The target is DCZ12_08750, a UPF0102 family protein from a Gammaproteobacteria bacterium. The site is one face of a helix, with the strands and loops beside it and the end of the chain.

Target sequence: MLKAKTTTIGKQAEKVALHYLTQQGLTLESQNFHSRWGEIDLIMRDHNATLIFVEVRSRKKSRYGNAASSVNITKQQKLIKTALVYLQKFKSPPNTRFDVIAIDHHTGDDLNAHIQWIQNAFESQG

Starting nanobody: QVQLVETGGGLVQPGGSLRLSCTASGFSSSMGVTTWYRQAPGKQRELVAVIFSANNDTNYTDSVRGRFTISRDNTKNMVYLQMNSLKPEDTAVYYCNVFGRGSWGQGTQVTVSS

The predicted pose of the binder on its target:
Amino acid sequence: MLKAKTTTIGKQAEKVALHYLTQQGLTLESQNFHSRWGEIDLIMRDHNATLIFVEVRSRKKSRYGNAASSVNITKQQKLIKTALVYLQKFKSPPNTRFDVIAIDHHTGDDLNAHIQWIQNAFESQG
Amino acid sequence: QVQLVETGGGLVQPGGSLRLSCTASGFSSSMGVTTWYRQAPGKQRELVAVIFSANNDTNYTDSVRGRFTISRDNTKNMVYLQMNSLKPEDTAVYYCNVFGRGSWGQGTQVTVSS
Repeated sequence: MLKAKTTTIGKQAEKVALHYLTQQGLTLESQNFHSRWGEIDLIMRDHNATLIFVEVRSRKKSRYGNAASSVNITKQQKLIKTALVYLQKFKSPPNTRFDVIAIDHHTGDDLNAHIQWIQNAFESQG
Repeated sequence: QVQLVETGGGLVQPGGSLRLSCTASGFSSSMGVTTWYRQAPGKQRELVAVIFSANNDTNYTDSVRGRFTISRDNTKNMVYLQMNSLKPEDTAVYYCNVFGRGSWGQGTQVTVSS
């Protein structure tokens, strides 16, 4: 029961994020790409052919917190490892970046959820 | 732009060892997250090893775990791949790459043959 609820909420958040990013002019390249290290929620491409690896974060808004905009170091490394697996197929590696879509919502699961798009949420160097 | 040069390949007998070097040069010297890939004839390029400069965390594909070691020398801005207990299956062109950079070097050939 709890597992199914969480999966349903997570899939809804991904649909909201995908719709939002598409409206911003990005195109979907891949969704829910898995490796043994983890999963990347959305892989998008902008008009300059940059691959954008997107982590979707969602939680119920509360007085003490909201969907965190930052991704901890352990998660960052898992996302980078998974991105590296994805990139194996390219003869010439494209430019890449990592973005976060943070979705804070109140009761209900409407499309009026507060969406924050954090571009270049973390860098693989520096 | 980061320019990468791979060196240290060669011909070696099964069970032998080689150390590959990856040198970053040019106007940006950061090696951030550095990877080694390899490509055998007729095969797709595959990930071999990764090192994260922030905490020196490393990871390896299963086929090389325990035999290969990726490391970095922060003072020389170099990344190494120590390859021990080499097998014919390790024969490939080896490439280093800095994640987020858009170019591949020429690679260095490793041939494991009796």

All structures and binding outcomes here come from prediction, not experiment. Numbering is sequential along each chain, and mutations are always in the binder. Each mutant is built on and compared with the baseline, the best design so far.

Phe52Asn, in CDR2, comes out behind in the prediction. Phe52 lies against Gln77, Ile80 and Lys81 on the target helix, whereas the mutant has no reliable pose. A small amide probably cannot cover that much nonpolar surface.

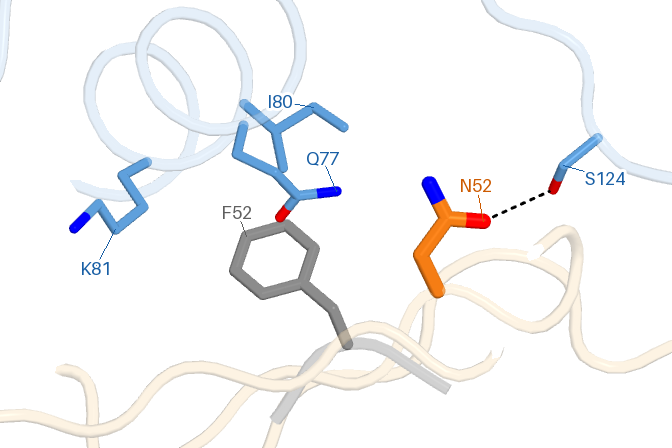
Phe52Asn by target Gln77, Ile80 and Lys81, with the old side chain gray, the new one orange and target residues blue. These views use one predicted model apiece and draw its polar contacts as dashes; a bond that most other predictions lack is treated as absent in the text.

Thr35Arg + Phe99Lys brings a large predicted loss. Thr35 in CDR1 rests on target Leu84, and Phe99 in CDR3 sits among target Phe53, Ile80, Ala83, Leu84 and Phe98. The mutant cannot be placed confidently, plausibly because it brings two charges to a hydrophobic patch.

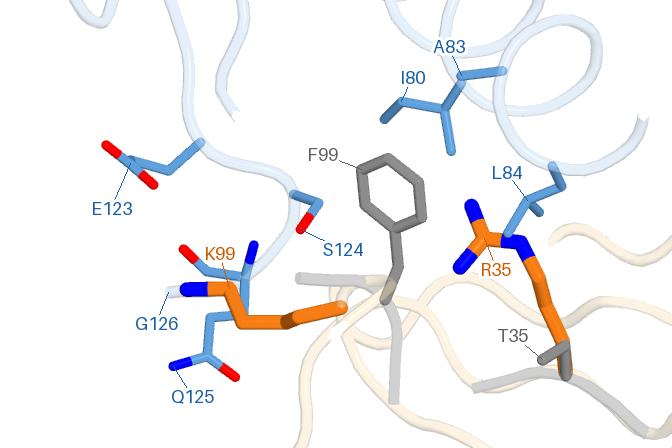
Thr35Arg + Phe99Lys laid onto the earlier pose, near target Ile80, Ala83 and Leu84.

Phe52His ranks lower, again without a dependable pose. Histidine keeps a ring, but a smaller, more polar one, which seems a poor substitute against target Ile80.

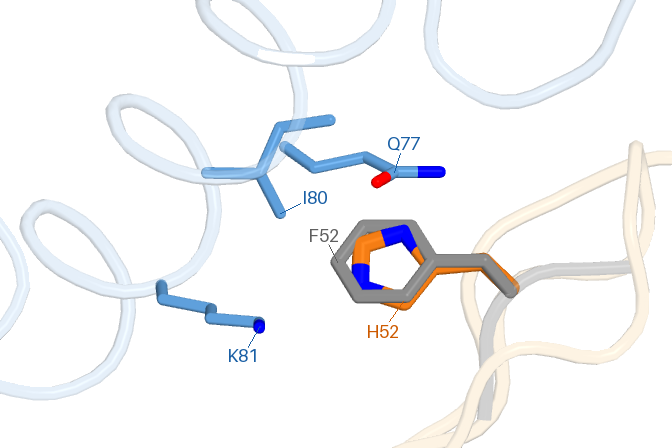
Phe52His with target Gln77, Ile80 and Lys81.

Gly102Ile leaves predicted affinity about level. This CDR3 glycine grazes target Pro93 and the isoleucine only brushes target Asn95, so the added bulk buys little. The starting design remains the baseline.

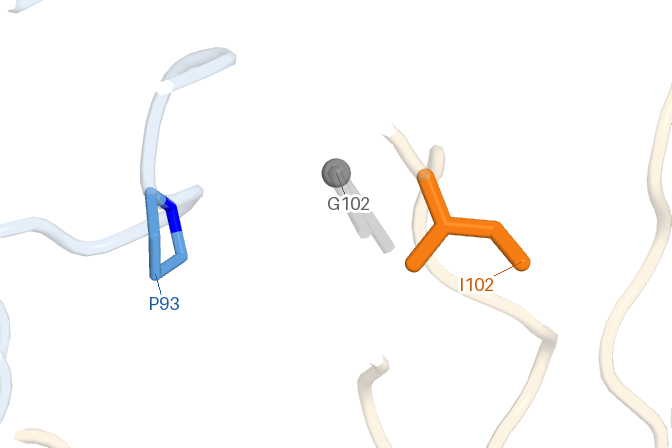
Gly102Ile beside target Pro93.

With Phe99Trp, predicted affinity rises sharply. Tryptophan keeps all of phenylalanine's partners and also reaches target Thr96 and Arg97, while binder Leu47 gains contact with target Leu84. The larger ring appears to fill the space between helix and strands better. This becomes the baseline.

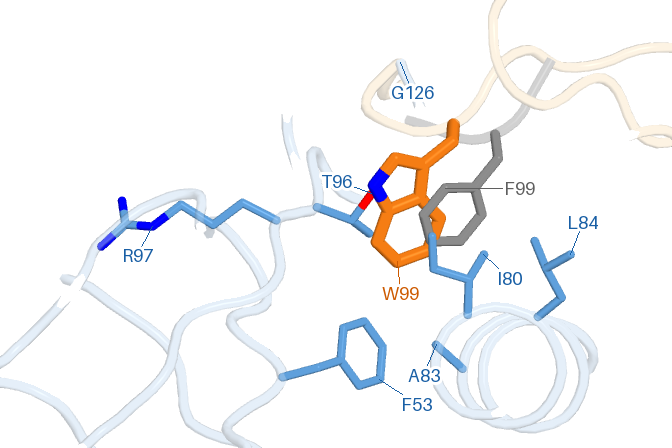
Phe99Trp among target Phe53, Ile80, Ala83, Leu84, Thr96 and Arg97.

Phe52Lys is expected to be a much weaker binder. The ring's packing on the target helix gives way to an uncertain pose, and a positive charge is probably unwelcome next to target Lys81.

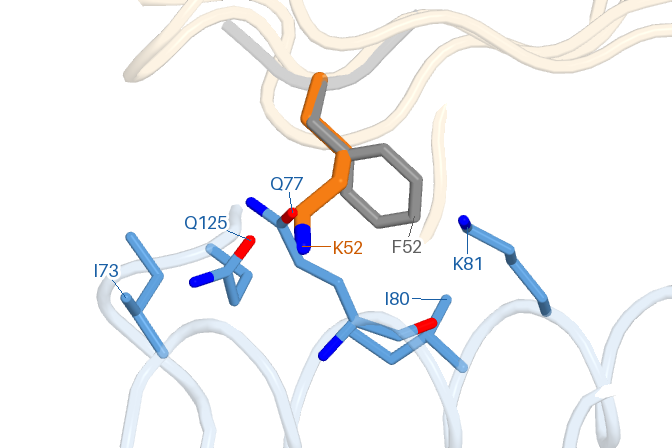
Phe52Lys laid onto the earlier pose, by target Gln77, Ile80 and Lys81.

Trp99Leu + Ser103Gly comes out behind in the prediction. Of tryptophan's seven target partners, leucine keeps only Ile80 and Phe98, and binder Asp57 loses its salt bridge to target Lys81. Gly103 just skims target Pro93, where serine made no lasting contact. The shrunken side chain at 99 is the likelier cause.

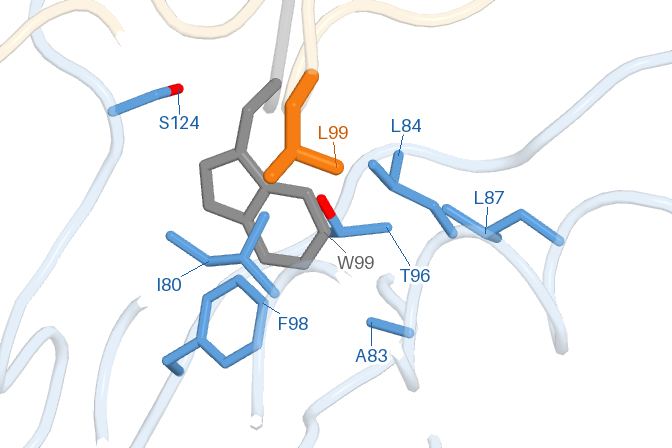
Trp99Leu with target Ile80, Ala83, Leu84, Thr96 and Phe98.

Ala54Leu + Ser103Gly gives a predicted gain. In CDR2, alanine hardly reaches the target, but leucine packs on its Ile73, a natural hydrophobic pairing. In CDR3, Gly103 now forms a backbone-to-backbone hydrogen bond with target Pro93. Either could contribute, and both enter the baseline.

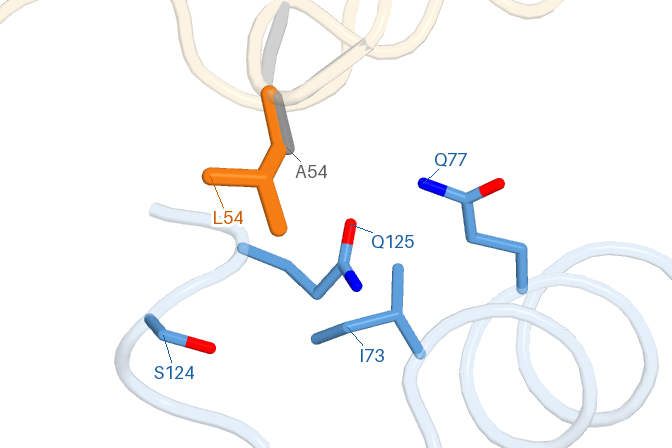
Ala54Leu near target Ile73 and Gln77.

Gly32Leu + Val33Gln + Gly100Asn ranks far lower, with no trustworthy pose. In the baseline, Gly32 and Val33 in CDR1 lie by target Gln125, and the Gly100 backbone hydrogen-bonds to target Thr96. A side chain at 100 might disturb that close approach, but the three effects cannot be separated.

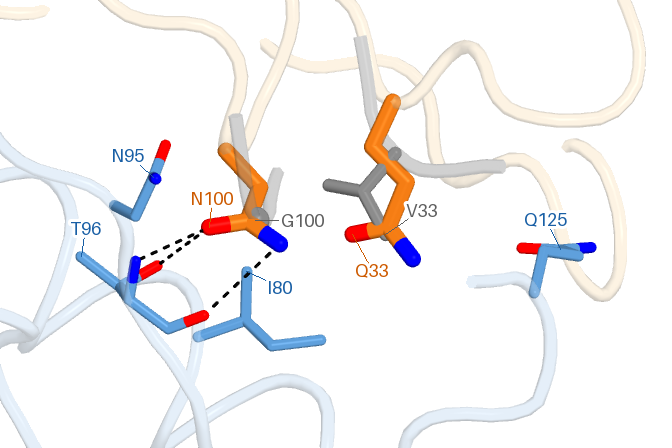
Val33Gln and Gly100Asn near target Thr96 and Gln125.

For Asp57Glu + Asn59Gly + Asn97His, predicted affinity rises. In CDR2, the longer Glu57 keeps the salt bridge to target Lys81 and adds packing on target Gln77, while Gly59 gives up asparagine's packing on target Trp37. His97 in CDR3 lightly touches target Leu84, Leu87 and Pro93, where asparagine had no steady partner. Binder Leu47 also gains target Val85, and the Thr58 backbone bonds to target Lys81. The fit seems closer, though no one mutation can take the credit. All three join the baseline.

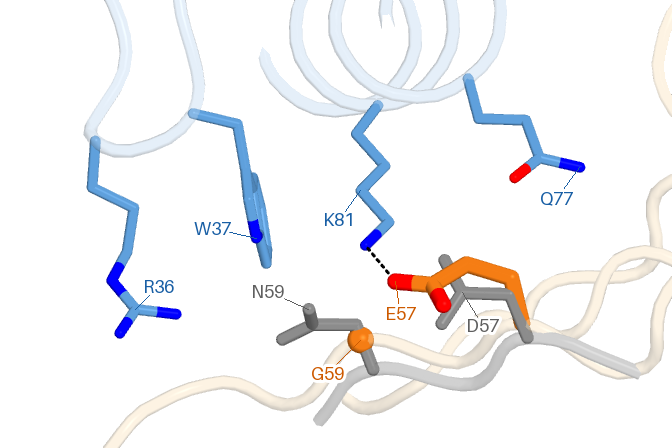
Asp57Glu and Asn59Gly with target Trp37, Gln77 and Lys81.

The reversion Gly103Ser makes no real difference to the prediction. The backbone bond to target Pro93 fades, while binder His97 packs on that proline instead. Glycine stays, but looks dispensable here, hinting that Leu54 mattered more in their joint gain.

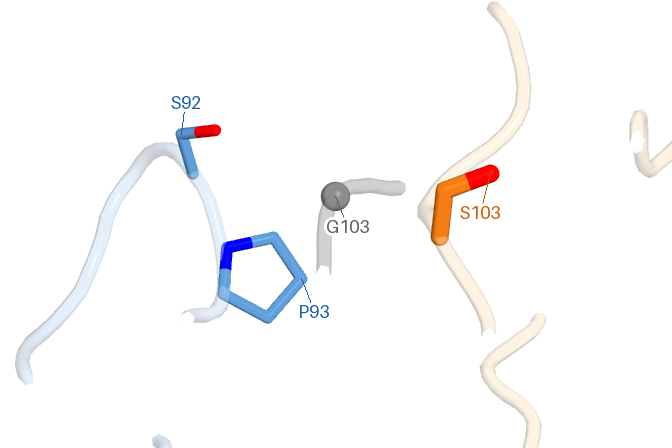
Gly103Ser beside target Ser92 and Pro93.

Gly32Asp + Phe52Ala produces a large predicted loss and no credible pose. Alanine removes the ring covering target Gln77, Ile80 and Lys81, which may be explanation enough. Aspartate also adds a charge where glycine skirts the target's C-terminus.

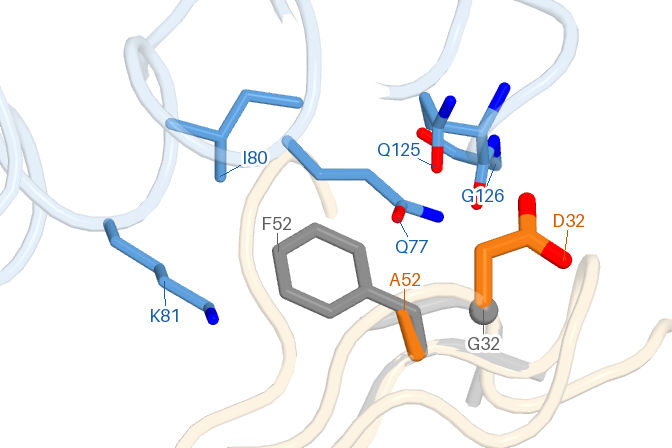
Gly32Asp + Phe52Ala laid onto the earlier pose, by target Ile80, Lys81 and Gly126.

Leu54Met + Arg101Leu ranks about even and is not kept. Methionine retains target Ile73 and adds target Ser124 and Gln125, with no evident benefit. CDR3 position 101 stays on the fringe of target Pro94 and Asn95, whether charged or hydrophobic.

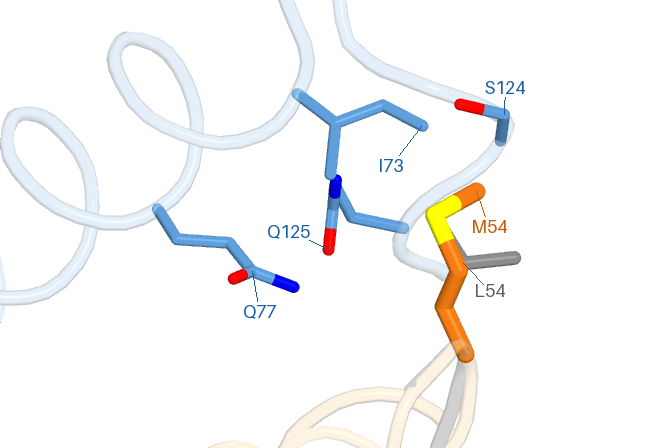
Leu54Met with target Ile73, Ser124 and Gln125.

Predicted affinity falls steeply with Leu54Pro + Gly102Arg. Proline still meets target Ile73, but arginine trades glycine's backbone bond to target Asn95 for bonds to target Asn48 and Thr50. The pose shifts: binder Tyr37, in the framework, loses its hydrogen bond to the target's Leu84 backbone and its packing on Gln88, and binder Val33 leaves target Gln125. The new bonds apparently do not compensate, and proline may also strain CDR2.

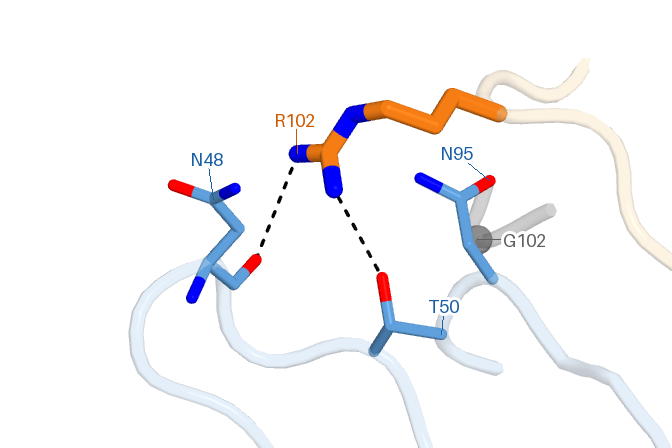
Gly102Arg with target Asn48, Thr50 and Asn95, the old binder laid onto the new pose.

Phe52Gln + Gly102Trp comes out far behind in the prediction. Glutamine holds target Gln77 and Ile80 but loses Lys81, and tryptophan gives up target Asn95 to graze Glu123. The binder again moves, shedding the same Tyr37 and Val33 contacts. Both the lost ring and the new bulk could be responsible.

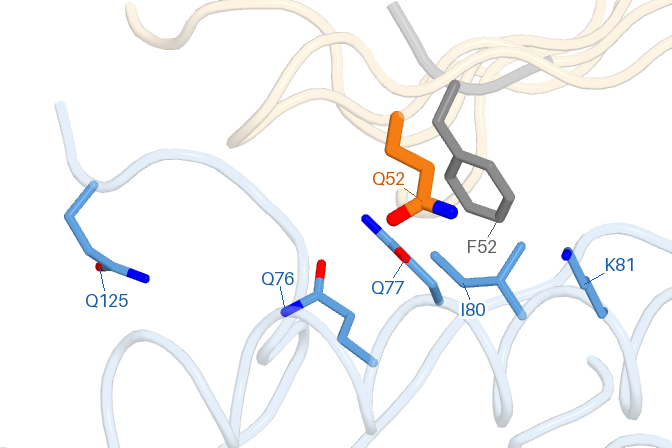
Phe52Gln with target Gln77, Ile80 and Lys81.

Thr58Phe, in CDR2, is expected to bind far more weakly. Threonine's backbone bonds to target Lys81, whereas phenylalanine has no steady contact, and the pose shifts at the same cost to Tyr37 and Val33. The contacts do not show why; the ring may alter how the loop sits.

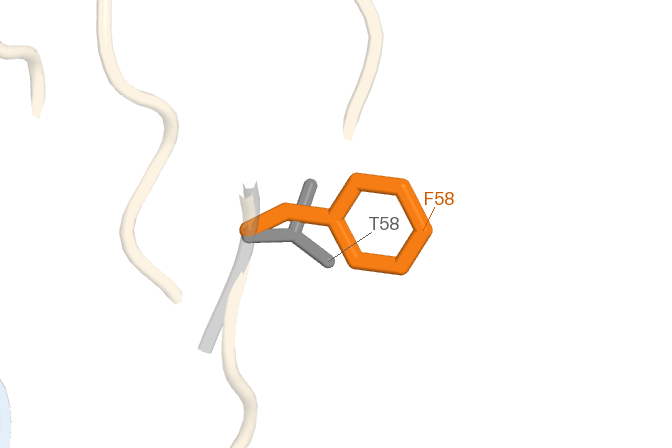
Thr58Phe, with the old binder laid onto the new pose and no target residue close enough to draw.

Leu54Arg + Trp99Phe + Gly102Asn ranks far lower. Arginine still packs on target Ile73. Phenylalanine gains target Leu84, Leu87 and Ser124 but loses Phe53, Ala83, Thr96 and Arg97. Binder Gly100 no longer bonds to target Thr96, and Asn102 barely reaches target Asn95. CDR3 seems to have come away from the strand, consistent with the earlier advantage of tryptophan.

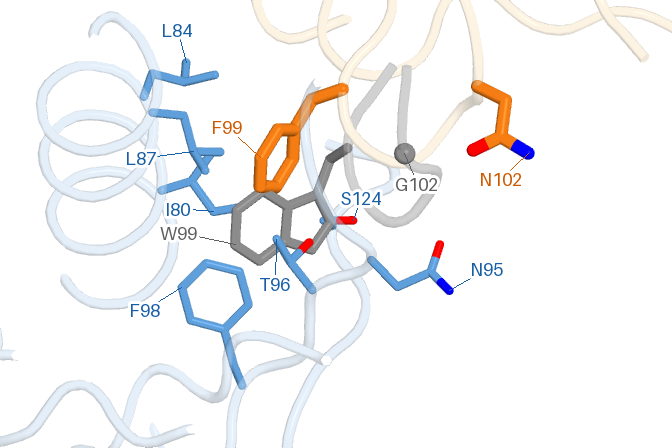
Trp99Phe and Gly102Asn near target Ile80, Leu84, Asn95, Thr96 and Phe98.

Val50Tyr + Phe52Gln gives a large predicted loss. In CDR2, tyrosine adds target Ile80 to valine's partners, Lys81 and Leu84, while glutamine keeps only Ile80 and bonds to target Gln76. The pose shifts, and binder Tyr37 and Val33 lose those same contacts. A ring at 50 apparently cannot stand in for one at 52.

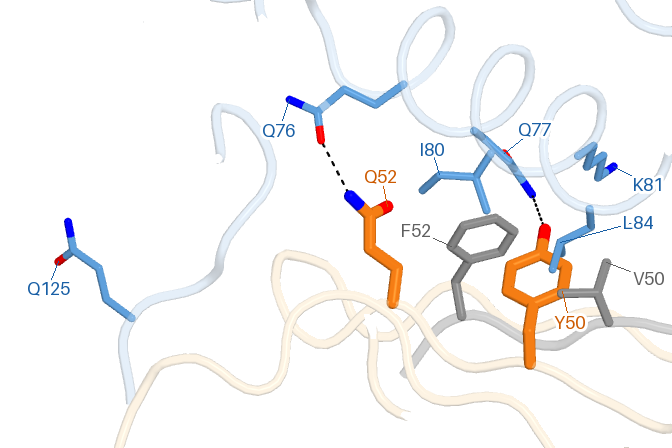
Val50Tyr + Phe52Gln with target Gln76, Ile80, Lys81 and Leu84.

The best design overall carries Ala54Leu + Asp57Glu + Asn59Gly + Asn97His + Phe99Trp + Ser103Gly. It ranks far above the start, with a confidently predicted interface.

Final sequence: QVQLVETGGGLVQPGGSLRLSCTASGFSSSMGVTTWYRQAPGKQRELVAVIFSLNNETGYTDSVRGRFTISRDNTKNMVYLQMNSLKPEDTAVYYCHVWGRGGWGQGTQVTVSS

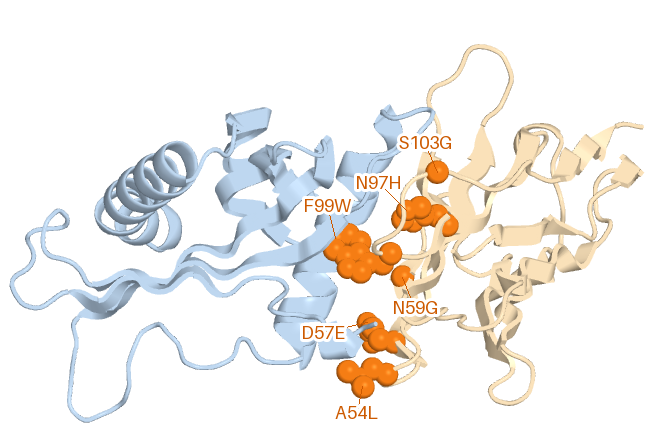
The final complex, with the target pale blue, the binder pale orange and side chains that differ from the start as orange spheres.

Above all, the predictions favor two aromatic anchors on the binder: tryptophan at 99, between the target's helix and its Phe53 and Thr96 to Phe98, and phenylalanine at 52, across target Gln77, Ile80 and Lys81. Around them, the favored design has leucine at 54 against target Ile73 (methionine appears comparable) and an acid at 57 for target Lys81. Its CDR3 glycines at 100 and 102 make backbone bonds to target Thr96 and Asn95, and its framework Tyr37 and Leu47 hold target Leu84 and Gln88. Binder positions 101 and 103 look more forgiving.

The predictions disfavor small, polar or charged residues at 52, smaller side chains at 99, and phenylalanine at 58. Bulk at 102 calls for caution, since it is neutral early and later appears only in losing combinations. New contacts that come with a shift away from the binder's Tyr37 grip on the target helix consistently accompany a large predicted loss.